The target was a pyridoxamine 5'-phosphate oxidase family protein from Aeromicrobium terrae.

Target sequence: MGRMIPTTRSPGVSTMSSIPEHRCWRLLSTTTVGRLAFATDDGIVILPVNFIELDRRIYVRTEPGSTIASLSEGFDDVAFEVDYHDDLNQSGWNVLVKCTARVAGITEAERALRSTGRLGPWAPGERPLMIVLTPRQISGRKVAMRRSPRRTPSIIDADVAGPLPSDPS

Starting minibinder: MEWQGKEIYKLLLYKDNKGEYFGDYYMADSDDVNLYFDAEIDGDDLIVTFLDENENELDKVRYPISDEQIIIHN

Predicted complex (target, then binder):
Amino acid sequence: MGRMIPTTRSPGVSTMSSIPEHRCWRLLSTTTVGRLAFATDDGIVILPVNFIELDRRIYVRTEPGSTIASLSEGFDDVAFEVDYHDDLNQSGWNVLVKCTARVAGITEAERALRSTGRLGPWAPGERPLMIVLTPRQISGRKVAMRRSPRRTPSIIDADVAGPLPSDPS
Amino acid sequence: MEWQGKEIYKLLLYKDNKGEYFGDYYMADSDDVNLYFDAEIDGDDLIVTFLDENENELDKVRYPISDEQIIIHN
């Protein structure tokens, strides 16, 4: 008898897959808000930031004296994350970029700001403090719930022991 | 929506910061979740370019943009 302990996913379980690197960069370019994470003397912080992606670098405008401004002196280990979640279709994705951080030079900061199409020249003598994140690694994952049941006639359907999606890798 | 005789039950449409459309789609009888496309809007139609894993064009198909399987993110 071929009855066995189920080893396959049950219908209605989320699937998770890796997103190719070039799609990760494309997804980053669909939004302007992400999350920046790094260690401080008070522990790890995670801060929402507006960002600009240009030429696979990430630019964050900040103010002197802010927590983010501490990255101006150079920082080897910073994480940047963008995600999306669609509750109606129970799907989503995230993109994680592991980066180094430094202050952006004047020319590259100006190029990043101009790339948004929203800025003319800023006032004389007023330049934003920009942090540039240089990626060391980018990865993305997506999760989707099937809308249609799997068509598997006469197969014994077994519940998944874990309720949360797992990386199918 | 159909492509090559198979039903697409969901097509997720994104717009990047250059104003170009792209996304991913899901087939009713497939477990494959790495199905990608580029797109453009032409009047009331969405022109979908189906892509392989190297972003080479597999096919190009026109759909009404009002098709309910098309989910626009933004």

Nothing here was measured: every structure and outcome came from a prediction model.

The first mutant, N34E with E55W, had much lower predicted affinity than the starting design. In the binder's loops, Asn34 had hydrogen-bonded to target Ser17, while Glu55 had hydrogen-bonded to target His22 and formed a salt bridge with Arg23. Tryptophan cannot supply that charge, but the mutant had no reliable pose, so the cause stayed uncertain.

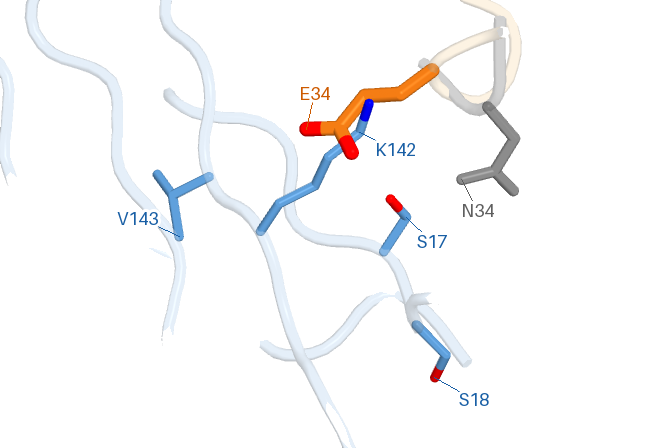
N34E near target Ser17 and Lys142, overlaid on the earlier pose, with the old side chain gray, the new one orange and target residues blue. Each close-up shows one of several predicted models, with close polar atoms joined by dashes; a bond that most other predictions lack is treated as absent in the text.

Y36E with D38E also gave a far poorer predicted binder. On the binder's third strand, Tyr36 had rested against target Pro20 and Arg23, and Asp38 had paired with target Arg26. Glutamates would seem to suit those arginines, yet the model could not place this mutant with confidence.

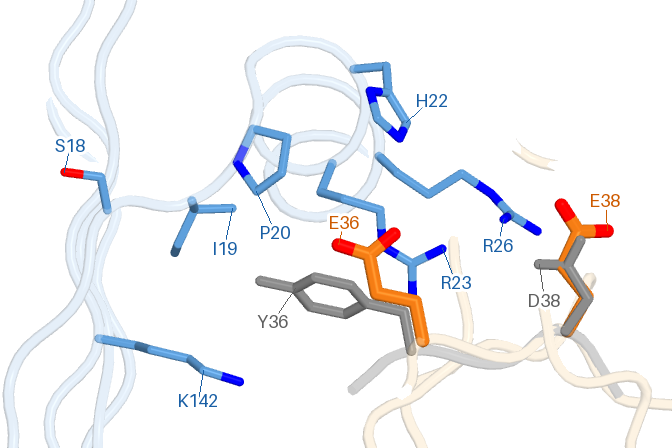
Y36E and D38E overlaid on the earlier pose, near target Pro20, Arg23 and Arg26.

Together, E20V, D38E, V61A and N74D lowered predicted affinity. Binder Glu38 kept the salt bridge to target Arg26, which Val20 only grazed, as Glu20 had. Binder positions 61 and 74 stayed off the interface. Binder Phe37 lost its backbone hydrogen bond to target Arg23, although Lys10 and Asp29 gained contacts elsewhere. No single edit could be blamed.

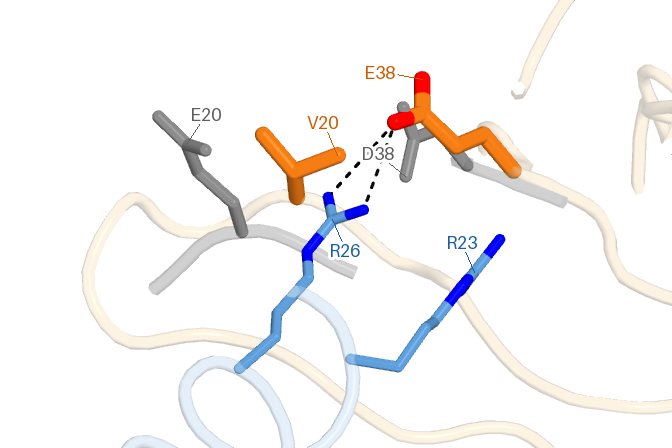
D38E and E20V with target Arg23 and Arg26.

The combination of D16T, Y36H, D38Y and I71Q was computed to be strongly unfavorable and yielded no trustworthy pose. Binder Ile71 had made no steady contact, but Asp16 and Asp38 had both paired with target Arg26. Removing those acids plausibly hurt, as may replacing binder Tyr36 beside target Pro20.

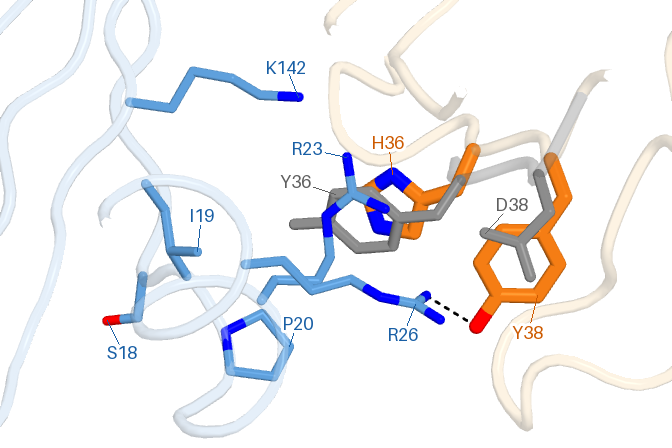
Y36H and D38Y with target Pro20, Arg23 and Arg26.

With Y36P alone, predicted affinity was far lower, and the pose was again uncertain. Proline removed the binder ring that had lain against target Pro20 and Arg23. It also lacks a backbone NH and fits poorly in strands, so the damage may have been to the binder's own sheet.

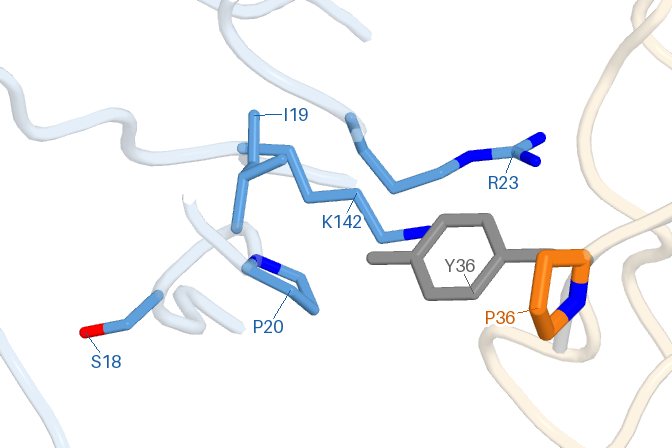
Y36P overlaid on the earlier pose, beside target Pro20 and Arg23.

D16F made a much poorer predicted binder, with no dependable placement. It replaced a first-strand acid that had formed a salt bridge to target Arg26 with a bulky, uncharged ring. The lost charge, the added bulk or both could have been responsible.

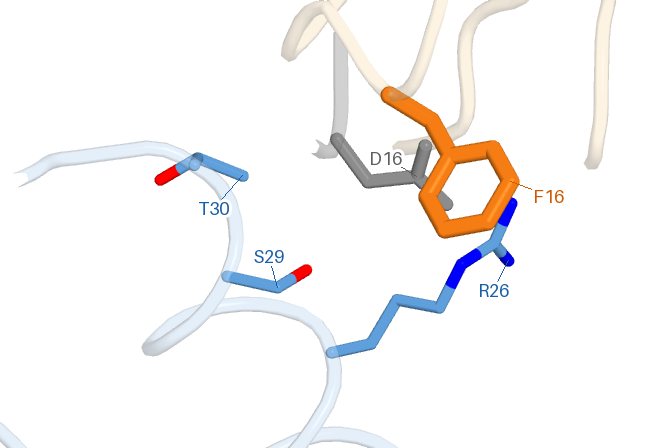
D16F overlaid on the earlier pose, near target Arg26, Ser29 and Thr30.

Y9E with N34W raised predicted affinity, and this mutant became the working design. On the binder's first strand, Tyr9 had simply leaned on target Arg147. Glu9 lay along both Arg146 and Arg147, forming a salt bridge with the former and a hydrogen bond to the latter's backbone, a natural fit for an acid in so basic a patch. Binder Trp34 traded the hydrogen bond to target Ser17 for packing against Ser18, Ile19 and Pro20. Nearby, binder Glu7 paired with target Arg147 and binder Lys10 bonded to the target's Met145 backbone, while binder Tyr14 lost its hydrogen bond to target Trp93.

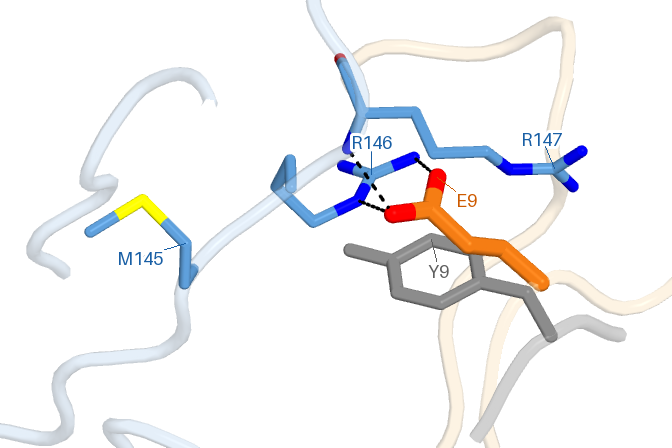
Y9E with target Met145, Arg146 and Arg147.

E9S with K10Y was far less favorable in the calculation than the working design. Binder Ser9, short and neutral, made no steady contact, whereas Tyr10 kept the bond to the target's Met145 backbone and touched Arg147. The pose shifted, and binder Glu7 switched from target Arg147 to Arg146. Losing the Glu9 interactions was a likely, though not isolated, cause.

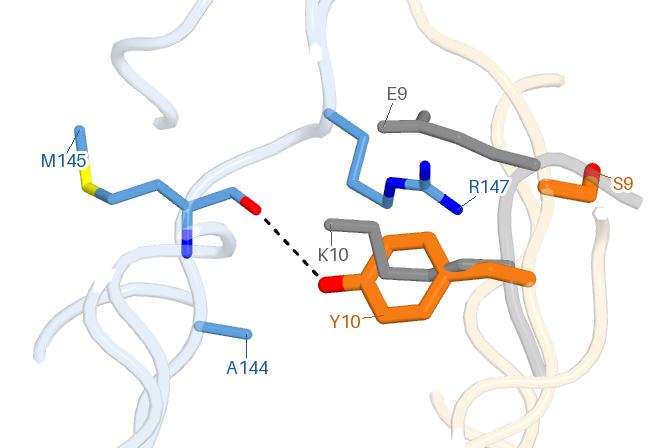
K10Y and E9S near target Met145 and Arg147, with the old binder overlaid on the new pose.

Predicted affinity also fell sharply with E9W and V33T. Binder Trp9 sat against target Asn89 and Arg147 but could not replace the salt bridge to Arg146. Binder Thr33 only brushed target Ser17 and lacked Val33's backbone bond to target Lys142. As the pose moved, binder Glu7 and Lys10 lost their links to the target as well, suggesting that bulk was no substitute for charge at position 9.

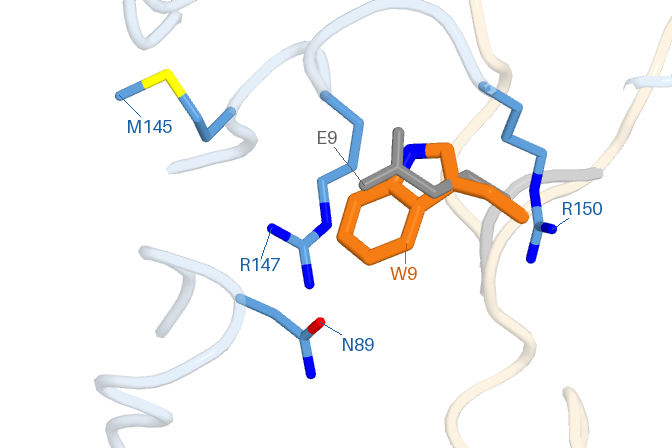
E9W near target Asn89 and Arg147, with the old binder overlaid on the new pose.

A28R left predicted affinity essentially unchanged and was not kept. In a binder loop, Ala28 had scarcely reached target Arg146 and Arg147. Arg28 pressed against target Arg147 and Arg150 and hydrogen-bonded to the Ser148 backbone, while binder Asp29 gained a salt bridge to Arg150. Repulsion between the arginines may have canceled those gains.

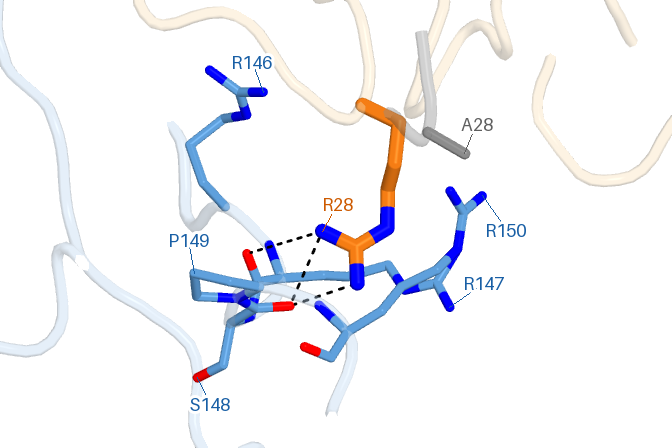
A28R with target Arg147, Ser148 and Arg150.

The mutant carrying E7Q, E9Y, K10Y and A28S was a far poorer predicted binder. It adopted a different pose, in which binder Gln7 and Tyr10 had no steady partners, Tyr9 lay against target Met4, and Ser28 just skimmed target Arg147. Neutralizing both acids probably released this end of the binder from the target's Arg146 and Arg147.

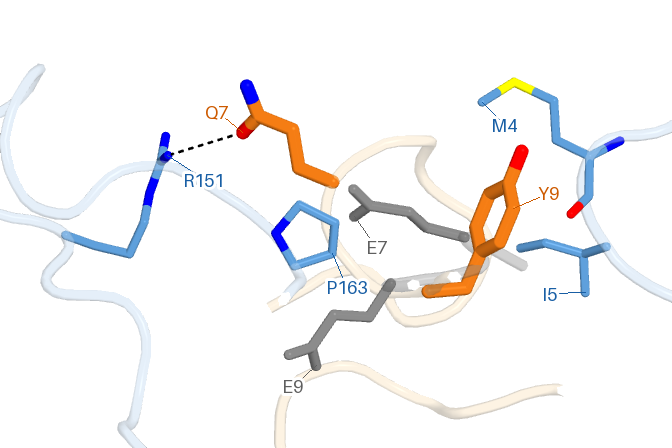
E9Y and E7Q with target Met4 and Ile5, the old binder overlaid on the new pose.

The reversion W34N was computed to be favorable and was carried forward. The contacts did not explain this, since binder Trp34 had covered target Ser18, Ile19 and Pro20, while Asn34 hardly met Ser18. The working design now differed from the start only by Y9E, which credited that edit with the gain so far.

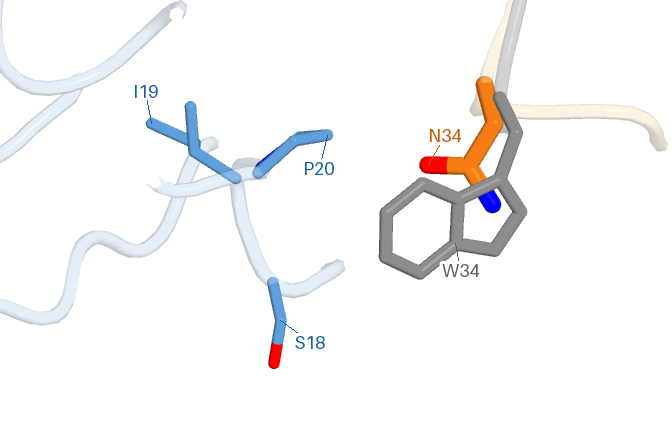
W34N with target Ser18, Ile19 and Pro20.

Y36E on its own made no appreciable difference to predicted affinity, so the working design kept its tyrosine. Binder Glu36 gave up the contact with target Pro20 but hydrogen-bonded to His22 and formed a salt bridge with Arg23. Binder Glu20 also paired with target Arg26. However, binder Asp38 lost a salt bridge to target Arg23, and binder Val33 and Phe37 lost backbone bonds, so the exchange apparently broke even.

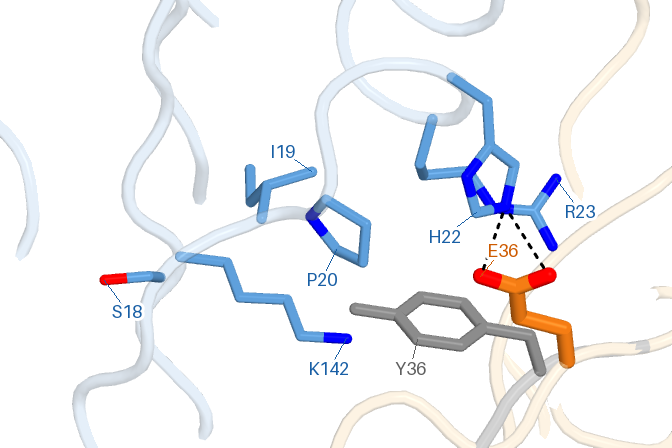
Y36E with target Pro20, His22 and Arg23.

E20Y with G23Y was computed to be highly unfavorable, and no convincing pose emerged. On the binder's second strand, Glu20 and Gly23 had made only glancing contact with target Arg26 and Arg23, respectively. The rings may have crowded the interface or disturbed the binder's fold, but the contacts could not settle this.

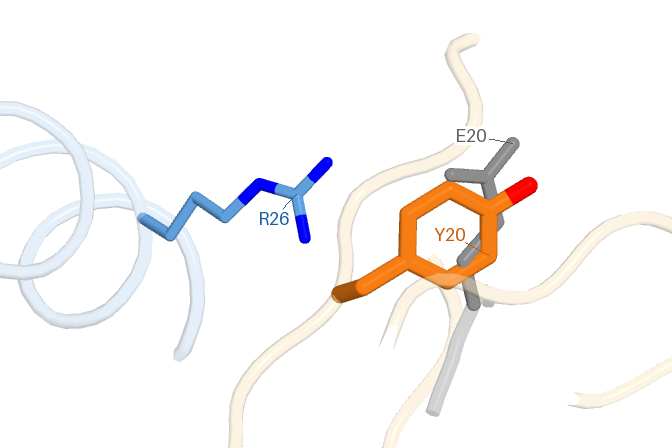
E20Y with target Arg26.

L13A, Y36E, D38E and Q69G together gave higher predicted affinity and were kept. Binder Glu36 again exchanged target Pro20 for a hydrogen bond to His22 and a salt bridge to Arg23. Binder Glu38 paired only with target Arg26, where Asp38 had also reached Arg23. Binder Glu20 gained a salt bridge to target Arg26, and binder Glu55 lost its own to target Arg23. Binder positions 13 and 69 had no steady contacts before or after, though they could have acted through the fold. The same glutamate pair had fared badly in the starting design, so its effect evidently depended on Y9E, L13A or Q69G.

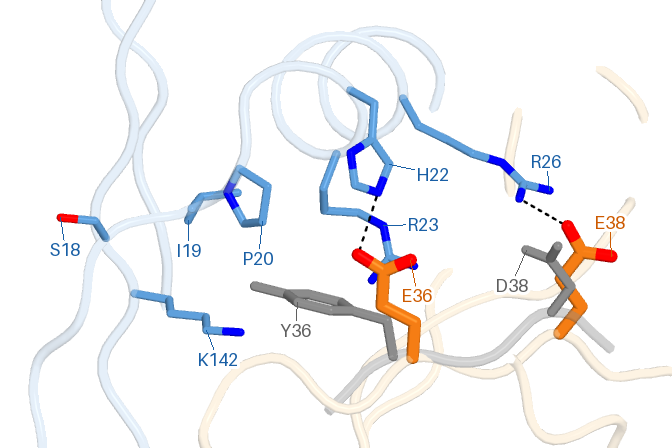
Y36E and D38E with target His22, Arg23 and Arg26.

That mutant was the best overall, a far better predicted binder than the start, with a confidently modelled interface. It carried Y9E, L13A, Y36E, D38E and Q69G.

Final sequence: MEWQGKEIEKLLAYKDNKGEYFGDYYMADSDDVNLEFEAEIDGDDLIVTFLDENENELDKVRYPISDEGIIIHN

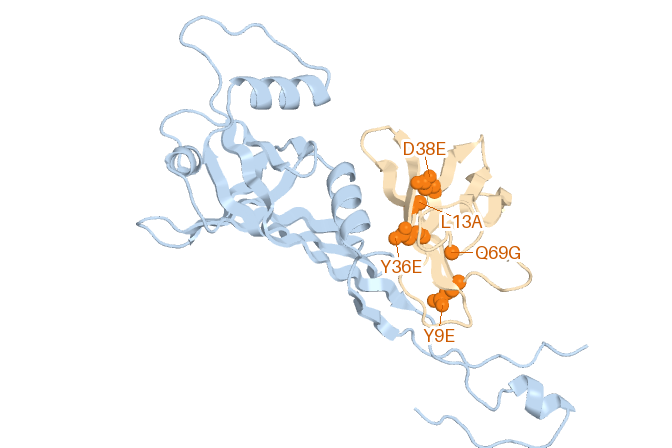
The final complex, with the target pale blue, the binder pale orange and side chains that differ from the start as orange spheres.

Overall, the predictions favored acidic binder side chains facing two basic patches on the target. At target Arg146 and Arg147, the best-supported choice was Glu9, backed by Glu7. Along the target helix, binder Asp16, Glu20 and Glu38 met Arg26, Glu36 met His22 and Arg23, and Asp24 bridged Arg23 and Lys142. The glutamates at 36 and 38 were favored only in combination with other edits. Binder aromatics, never varied at these positions, supplied the packing: Tyr14 against target Leu27, Tyr84 and Trp93, Phe22 against the helix, and Tyr26 against Ala144 and Arg146.

The predictions argued against removing the acid at binder position 9 or 16, placing proline at 36, or adding rings at 20 and 23 together. Extra contact alone was not rewarded, since asparagine was preferred to tryptophan at binder position 34, and arginine at 28 brought no gain beside the target's own arginines.